User: What chemical problem does this site on a response regulator from a Chloroflexota bacterium pose for a nanobody?

Target: MTSDEPEATTHNETNRQTILLVVDDDEDIGEFIAQALKDETPYQVLHVTDAARALETINSIKPSLFILDYSLPGIDGLKLADHLHLVEGLETIPIVMMSAVSPPAKEMRKRKITFLSKPFELNDLFATIEKLLAEQKK

Starting nanobody: QVQLQESGGGLVQPGGSLRLSCAASGSGFLTDPLGWYRQVPGKERELVATINSNGRASFADSARGRFTISRGNAKNTVYLQMNNLKPEDTAVYYCWSLSKRRKGEETWGQGTQVTVSS

The two are predicted to dock like this:
């Protein structure tokens, strides 16, 4: 008997906290997004305001998904994404990039980042996150 | 804020080793991400390796398995040990830091040349 593991064995994902990390230098917008996610999902949501704090945060936690603003002080969201994906254990963690201005298409294609154009509907953000997290489980 | 000065570059044969040093001074050395970039003439600087405040290292694919990065806290120095060097590793190597205090501003050293040639 080589095939008696049903799909039901994957239902116990609630024991490990799914963590979303929002990186956005606008304190008001970043906190609003983080609070909306906390209100509408079972996920733990953290918000930091710059790339250096994002890189420090992953020392102690492993996010399941990153939500990055393209426009950050210091290094931009694309460069931050490169740093995050080089970290052992984070190589395949999905990234949603939020921006009012589209990054160069060439840079987006080579990084396989999901782009979300500002302004966006919160339901589009939620749907994007759920799709990306579902893809990560396979 | 951190100030950075590299040393240890030079000429080495393929398969050889070099150890680069970056002397970090100022506040933030122990808490800011630090690392190394390199630049081949005519190309953009590329990330090689980073080390964060808890000693966790990250490496570009080209460096993984051949390079190691470490901190010497007592000496305020970050080291890049480069083993099994290849001609493709020829570049100017820059020490790099990302300031938490200055909300992710970059600081760069002046660079040190590494040349891998027979």
């Amino acid at each position: 008997m080589t095939s008696d593991e049903p799909e039901a064995t994957t239902h116990n994902e609630t024991n490990r906290q799914t963590i979303l990390l929002v990186v956005d230098d606008d304190e008001d917008i970043g906190e609003f997004i983080a609070q909306a996610l906390k209100d509408e999902t079972p996920y733990q949501v953290l918000h930091v305001t710059d790339a250096a704090r994002a890189l420090e945060t992953i020392n102690s936690i492993k996010p399941s998904l990153f939500i990055l603003d393209y426009s950050l002080p210091g290094i931009d969201g694309l460069k931050l994404a490169d740093h995050l994906h080089l970290v052992e254990g984070l190589e395949t963690i999905p990234i949603v990039m939020m921006s009012a201005v589209s990054p160069p298409a060439k840079e987006m294609r080579k990084r396989k980042i999901t782009f979300l154009s500002k302004p966006f509907e919160l339901n589009d953000l939620f749907a994007t996150i759920e799709k990306l997290l579902a893809e990560q489980k396979k | 804020q951190v100030q950075l000065q590299e040393s240890g570059g030079g000429l080495v044969q393929p398969g050889g080793s070099l150890r680069l040093s970056c002397a970090a001074s100022g506040s933030g050395f122990l808490t800011d991400p630090l690392g190394w970039y390199r630049q081949v003439p005519g190309k953009e600087r590329e990330l090689v390796a980073t080390i964060n405040s808890n000693g966790r290292a990250s490496f570009a694919d080209s460096a993984r398995g051949r390079f190691t990065i470490s901190r010497g806290n007592a000496k305020n120095t970050v080291y890049l040990q480069m083993n099994n060097l290849k001609p493709e590793d020829t570049a100017v190597y820059y020490c790099w830091s990302l300031s938490k205090r200055r909300k992710g501003e970059e600081t760069w050293g002046q660079g040190t040349q590494v040349t891998v040639s027979s």

Model: The site is a helical surface with flanking loops, where hydrophobic side chains lie among charged and polar ones. A binder has to cover the former while leaving the latter access to partners or water. All structures and binding effects here come from computation, not experiment. Numbering runs sequentially along each chain, without an antibody scheme. Replacements are always in the binder, and each variant is compared with the parent, the best design so far.

User: What does Gly104Leu do in CDR3?

Model: Computed binding goes down sharply. The parent's glycine makes a backbone-to-backbone hydrogen bond with target Ile75, whereas the variant has no reliable pose. So close an approach may leave no room for leucine.

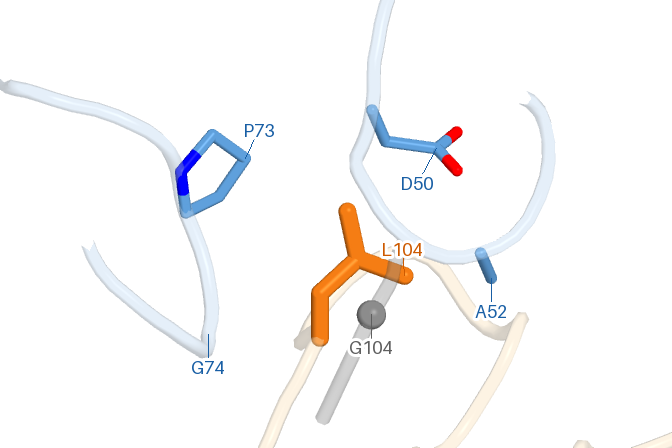
Gly104Leu near target Asp50, Ala52, Pro73 and Gly74, with the old side chain gray, the new one orange and target residues blue. These views use one predicted model apiece and draw its polar contacts as dashes; the text goes by what most predictions agree on, which may be fewer bonds.

User: What about Pro33Ile, Ser53Arg, Phe59Tyr and Gly104Ile together?

Model: They are predicted to diminish binding greatly, leaving no dependable pose. In the parent, CDR1's Pro33 rests on target Leu55, while CDR2's Ser53 and Phe59 only graze the target. Bulk at 104 is again a suspect, though not isolated.

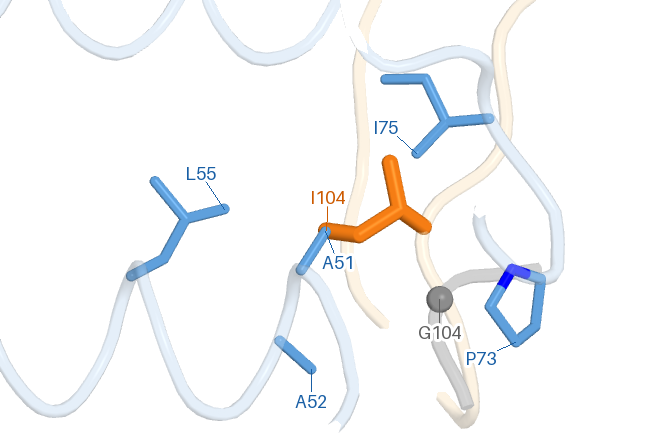
Gly104Ile near target Ala51, Ala52, Leu55, Pro73 and Ile75.

User: And Arg56Tyr with Ser58Trp in CDR2?

Model: Computed binding goes down, and the nanobody docks differently. Arg56 only skims the parent's site, while Ser58 lies against target Leu86 and Val87. In the new pose, tyrosine meets target Glu56 and tryptophan meets target Leu46 and Ile61. The rings may not fit the original arrangement.

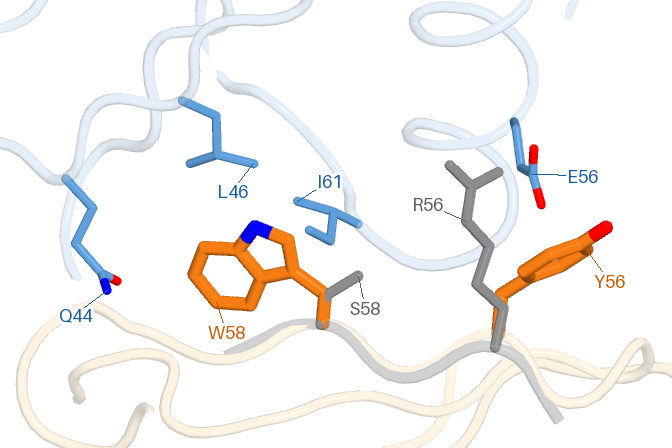
Arg56Tyr and Ser58Trp with target Gln44, Leu46, Glu56 and Ile61, the parent overlaid on the variant's pose.

User: How do Thr50Ala, Asn54Glu, Leu98Ile and Glu106Tyr fare?

Model: Computed binding goes down steeply, and no pose is trustworthy. The parent's Leu98 covers target Ala51, Ala52 and Ile75, Glu106 forms a salt bridge with target Lys79, and Asn54 contacts target Asn59. Tyrosine cannot keep that charge pair, but any of the four replacements could contribute.

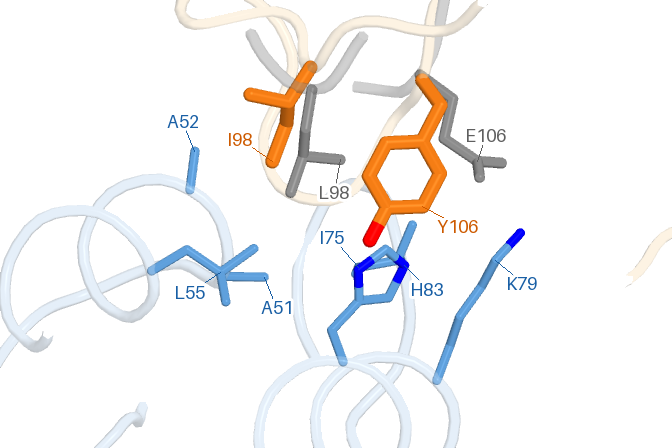
Leu98Ile and Glu106Tyr overlaid on the parent's pose, near target Ala51, Ala52, Leu55, Ile75, Lys79 and His83.

User: What happens with Phe59Leu and Leu98Ser?

Model: The pair is predicted to diminish binding severely, with no settled pose. Small, polar serine probably cannot cover the hydrophobic patch beneath Leu98. Phe59 hardly reaches target Leu86, but it might support the nanobody's own structure.

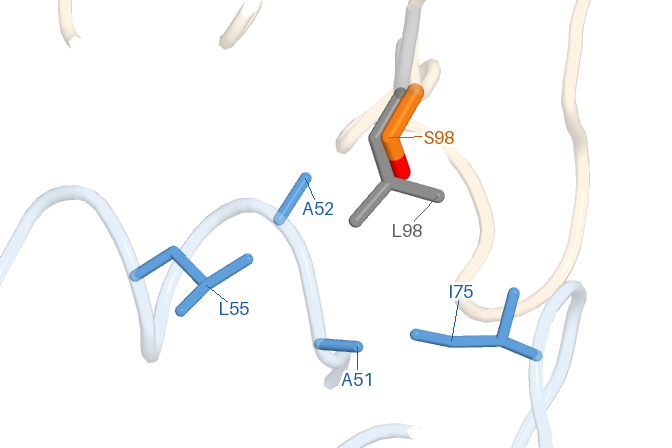
Leu98Ser overlaid on the parent's pose, near target Ala51, Ala52, Leu55 and Ile75.

User: And Pro33Gly, Leu98Arg, Lys100Ser and Lys103Thr?

Model: Computed binding goes far down, without a credible pose. The parent's Lys100 pairs with target Glu56, and Lys103 lies on target Asp50 and Pro73. Both lysines go, as does the ring against target Leu55, and a charge replaces hydrophobic Leu98. These effects cannot be separated.

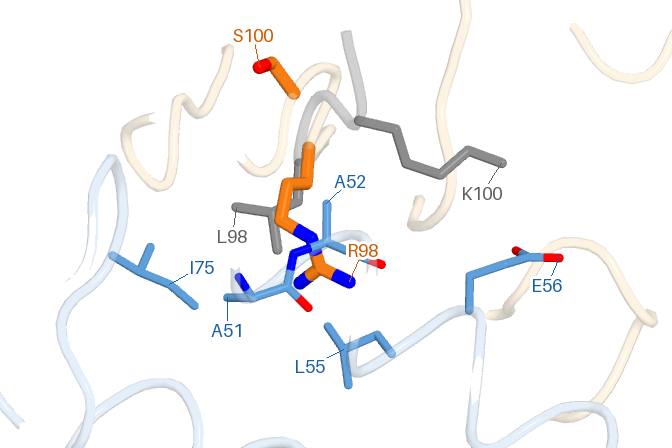
Leu98Arg and Lys100Ser overlaid on the parent's pose, near target Ala51, Ala52, Leu55, Glu56 and Ile75.

User: What does Pro33Ile do alone?

Model: It is predicted to boost binding, and this variant becomes the parent. Like proline, isoleucine sits on target Leu55, while Lys100 loses its contact with target Ala52. Isoleucine may fit the leucine more closely, but the contacts do not establish why it helps.

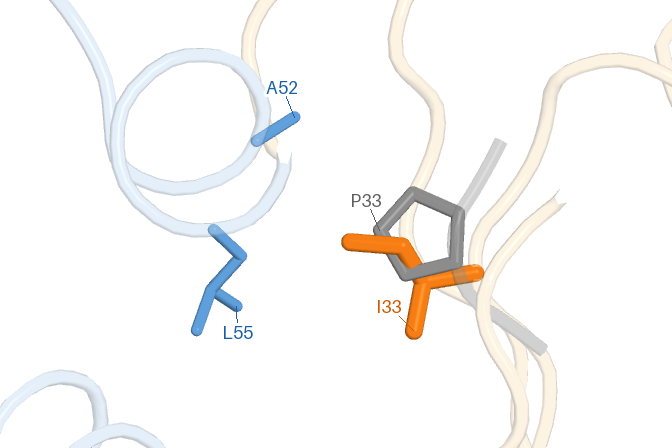
Pro33Ile beside target Ala52 and Leu55.

User: What about Lys100Leu in CDR3?

Model: Computed binding is essentially unchanged, so the parent stays. The salt bridge to target Glu56 gives way to packing against target Ala52 and Arg53. Exposed charge pairs compete with water, which may make this an even trade.

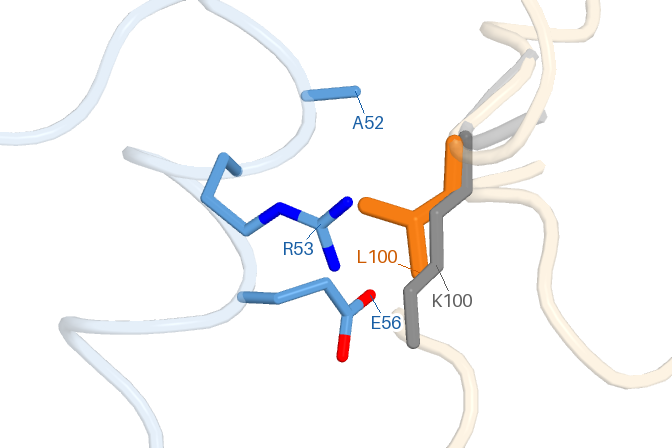
Lys100Leu among target Ala52, Arg53 and Glu56.

User: And Asn52Ser with Ser58Asn?

Model: Computed binding goes up, and both carry forward. Ser52 gives up asparagine's hydrogen bond to target Asn59, while Asn58 keeps the contacts with target Leu86 and Val87. Binder Thr50 now reaches target Leu86, and Leu98 leaves target Ala51. CDR2 may be seated better, though neither replacement can take sole credit.

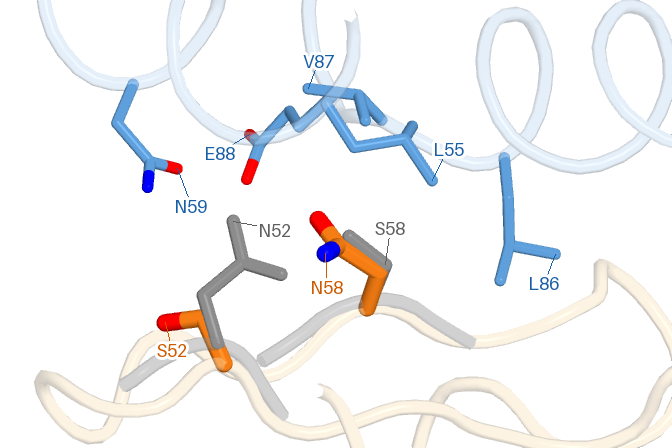
Asn52Ser and Ser58Asn near target Leu55, Asn59, Leu86, Val87 and Glu88.

User: How do Lys103Val and Gly104Asn compare?

Model: They are predicted to diminish binding markedly, and the pose becomes uncertain. In the parent, Lys103 touches target Asp50 and Gly104 bonds to the backbone of target Ile75. Asparagine may crowd this spot despite being polar, or the lost lysine may matter.

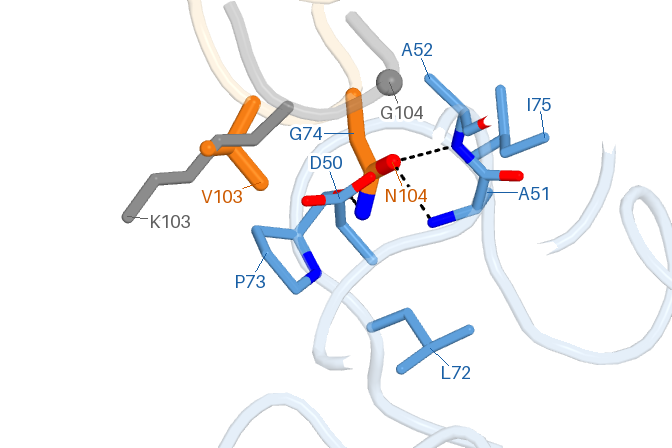
Lys103Val and Gly104Asn near target Asp50, Ala51, Ala52, Pro73, Gly74 and Ile75.

User: What about Lys100Val with Gly104Thr?

Model: Computed binding goes down heavily. Valine loses the salt bridge and scarcely reaches target Ala52 and Glu56. Threonine hydrogen-bonds to target Asp50 and meets target Pro73 and Gly74, but the backbone bond to target Ile75 disappears, as does Lys103's contact with Asp50. Its branched side chain may displace the loop.

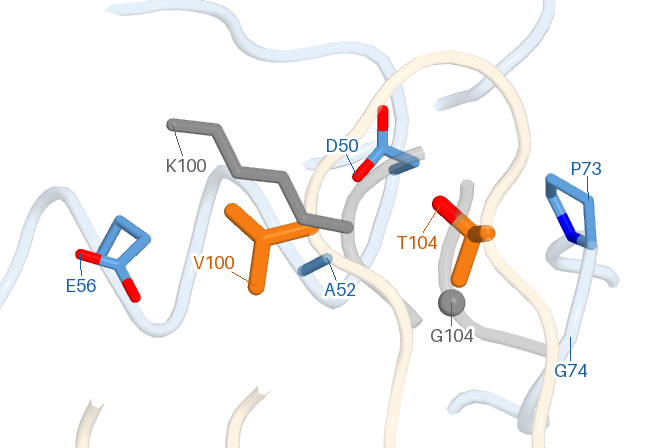
Lys100Val and Gly104Thr near target Asp50, Ala52, Glu56, Pro73 and Gly74.

User: And Ser99Gln with Gly104Asp?

Model: This pair is predicted to diminish binding substantially. Ser99 brushes target Ala52, whereas glutamine finds no lasting partner. Aspartate trades the bond to target Ile75 for hydrogen bonds to the backbone of target Ala51 and Ala52, but sits near target Asp50, where repulsion probably offsets them. Framework Tyr37 also stops packing on target His83.

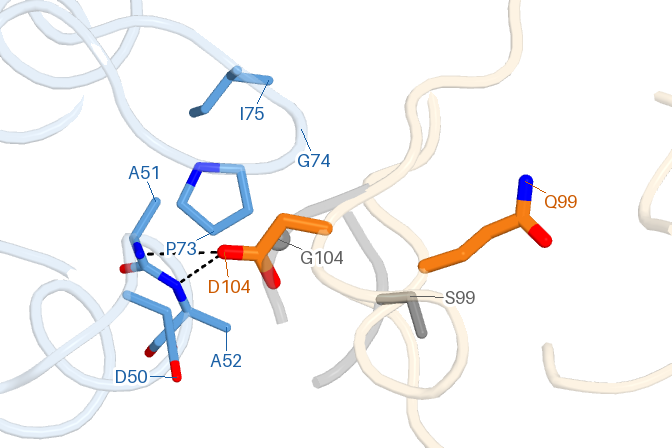
Ser99Gln and Gly104Asp near target Asp50, Ala51, Ala52, Pro73, Gly74 and Ile75.

User: What do Ser52Thr and Lys100Asp do?

Model: Computed binding goes down. Threonine makes fuller contact with target Asn59, and binder Ser53 gains a hydrogen bond to target Glu56. Aspartate swaps the salt bridge with Glu56 for one with target Arg53, but also approaches target Asp50. Like charges may again be the cost.

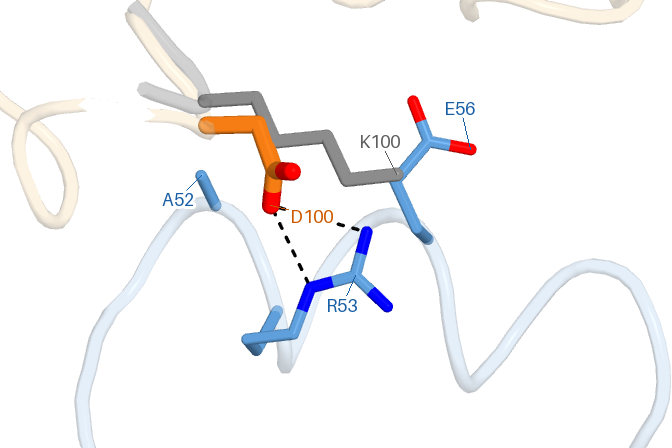
Lys100Asp among target Ala52, Arg53 and Glu56.

User: What about Lys100Leu on the current parent?

Model: Computed binding again holds about level, and lysine stays. Packing on target Ala52 and Arg53 replaces the bridge to target Glu56, suggesting that this charge pair is dispensable when something compensates.

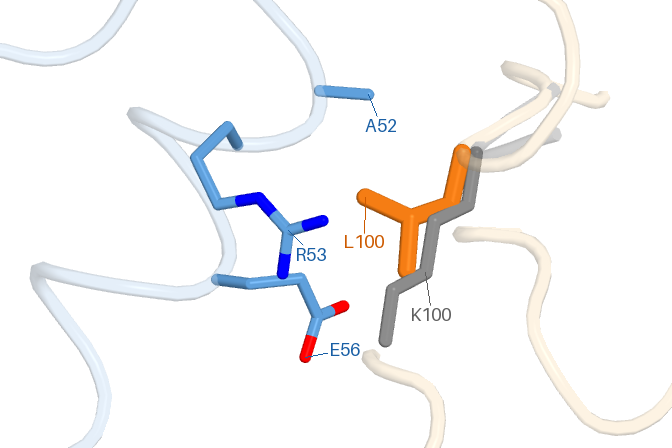
Lys100Leu beside target Ala52, Arg53 and Glu56.

User: And Ile33Gln, Leu98Met, Lys103Val and Glu106Thr?

Model: Computed binding goes down drastically, and the nanobody moves elsewhere. These positions leave target Leu55, Ala52, Ile75, Asp50 and Lys79. Glutamine, methionine and valine gather around target Phe32, valine also bonds to the backbone of target Phe120, and threonine grazes target Asp28. Altering so many anchors probably undermines the original pose.

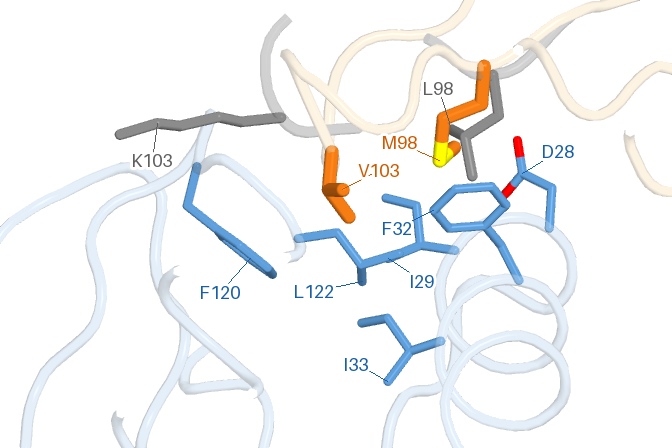
Leu98Met and Lys103Val with target Asp28, Ile29, Phe32, Ile33, Phe120 and Leu122, the parent overlaid on the variant's pose.

User: How about Asn58Leu with Lys100Asn?

Model: They are predicted to diminish binding strongly. Leucine keeps target Val87 but loses target Leu86, as does binder Thr50. Asn100 offers target Glu56 a hydrogen bond instead of a salt bridge, and binder Ser53 adds another. Poorer coverage of Leu86 and the lost charge pair could both contribute.

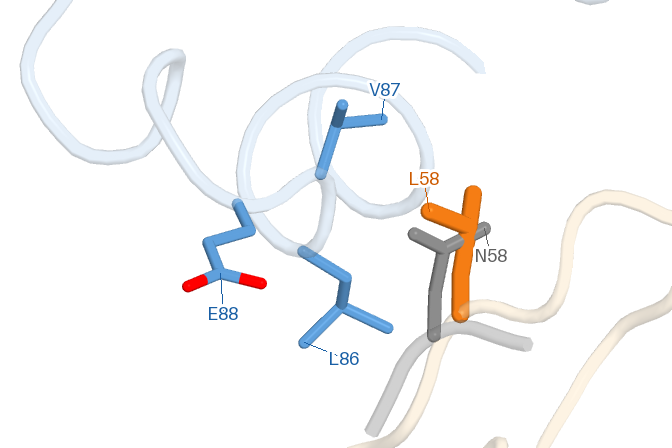
Asn58Leu beside target Leu86, Val87 and Glu88.

User: What about Ile33Pro, Ala57Gly, Lys100Leu and Gly104Ser?

Model: Computed binding goes up, and all four are kept. Proline returns to target Leu55, Leu100 lies on target Ala52 and Arg53 instead of pairing with Glu56, and CDR2 position 57 still has no stable contact. Ser104 exchanges the bond to target Ile75 for hydrogen bonds to target Asp50 and the backbone of Ala51 and Ala52. Binder Ser53 bonds to target Glu56 and Asn59, Leu98 regains target Ala51, and Lys103 leaves target Asp50. Small, uncharged serine plausibly fits where larger residues do not, but its contribution is not isolated.

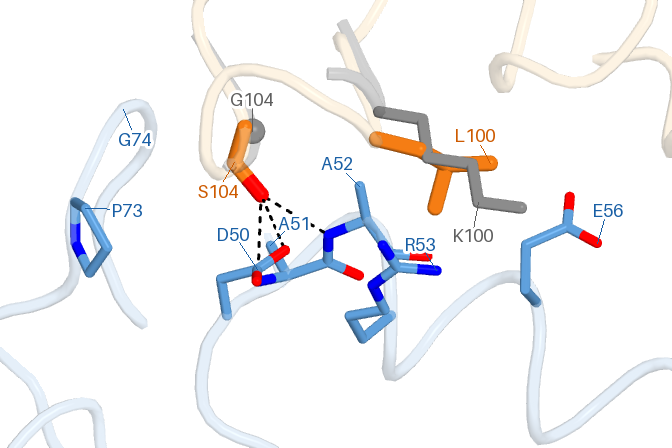
Lys100Leu and Gly104Ser near target Asp50, Ala51, Ala52, Arg53, Glu56, Pro73 and Gly74.

User: Which design is best overall?

Model: That variant, whose computed binding is far above the start's, with a confidently modelled interface. Its net replacements are Asn52Ser, Ala57Gly, Ser58Asn, Lys100Leu and Gly104Ser.

Final nanobody: QVQLQESGGGLVQPGGSLRLSCAASGSGFLTDPLGWYRQVPGKERELVATISSNGRGNFADSARGRFTISRGNAKNTVYLQMNNLKPEDTAVYYCWSLSLRRKSEETWGQGTQVTVSS

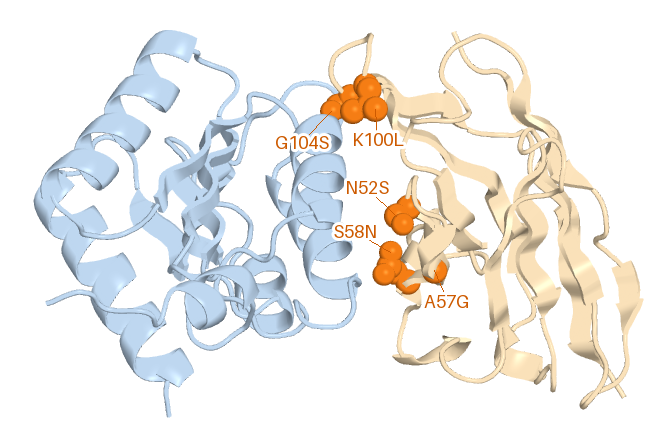
The final complex, with the target pale blue, the binder pale orange and side chains that differ from the start as orange spheres.

User: So what does this target want from a binder?

Model: The predictions favor hydrophobic cover at the center: binder Leu98 on target Ala51, Ala52 and Ile75, and proline or isoleucine at 33 on target Leu55. Binder Tyr37, Leu47 and Trp96 surround target His83, although they are never varied. In CDR2, they favor Ser52 together with Asn58, which joins Thr50 against target Leu86.

Polar partners complete the modelled interface: binder Ser53 with target Glu56 and Asn59, binder Arg56 with target Glu88, and binder Glu106 with target Lys79. Position 100 accepts lysine or leucine, while 104 appears to need something as small as glycine or serine.

The predictions argue against bulk at 104, acidic side chains near target Asp50, and paired aromatic rings at 56 and 58. Replacing Leu98 also looks risky, though that evidence comes only from combined replacements.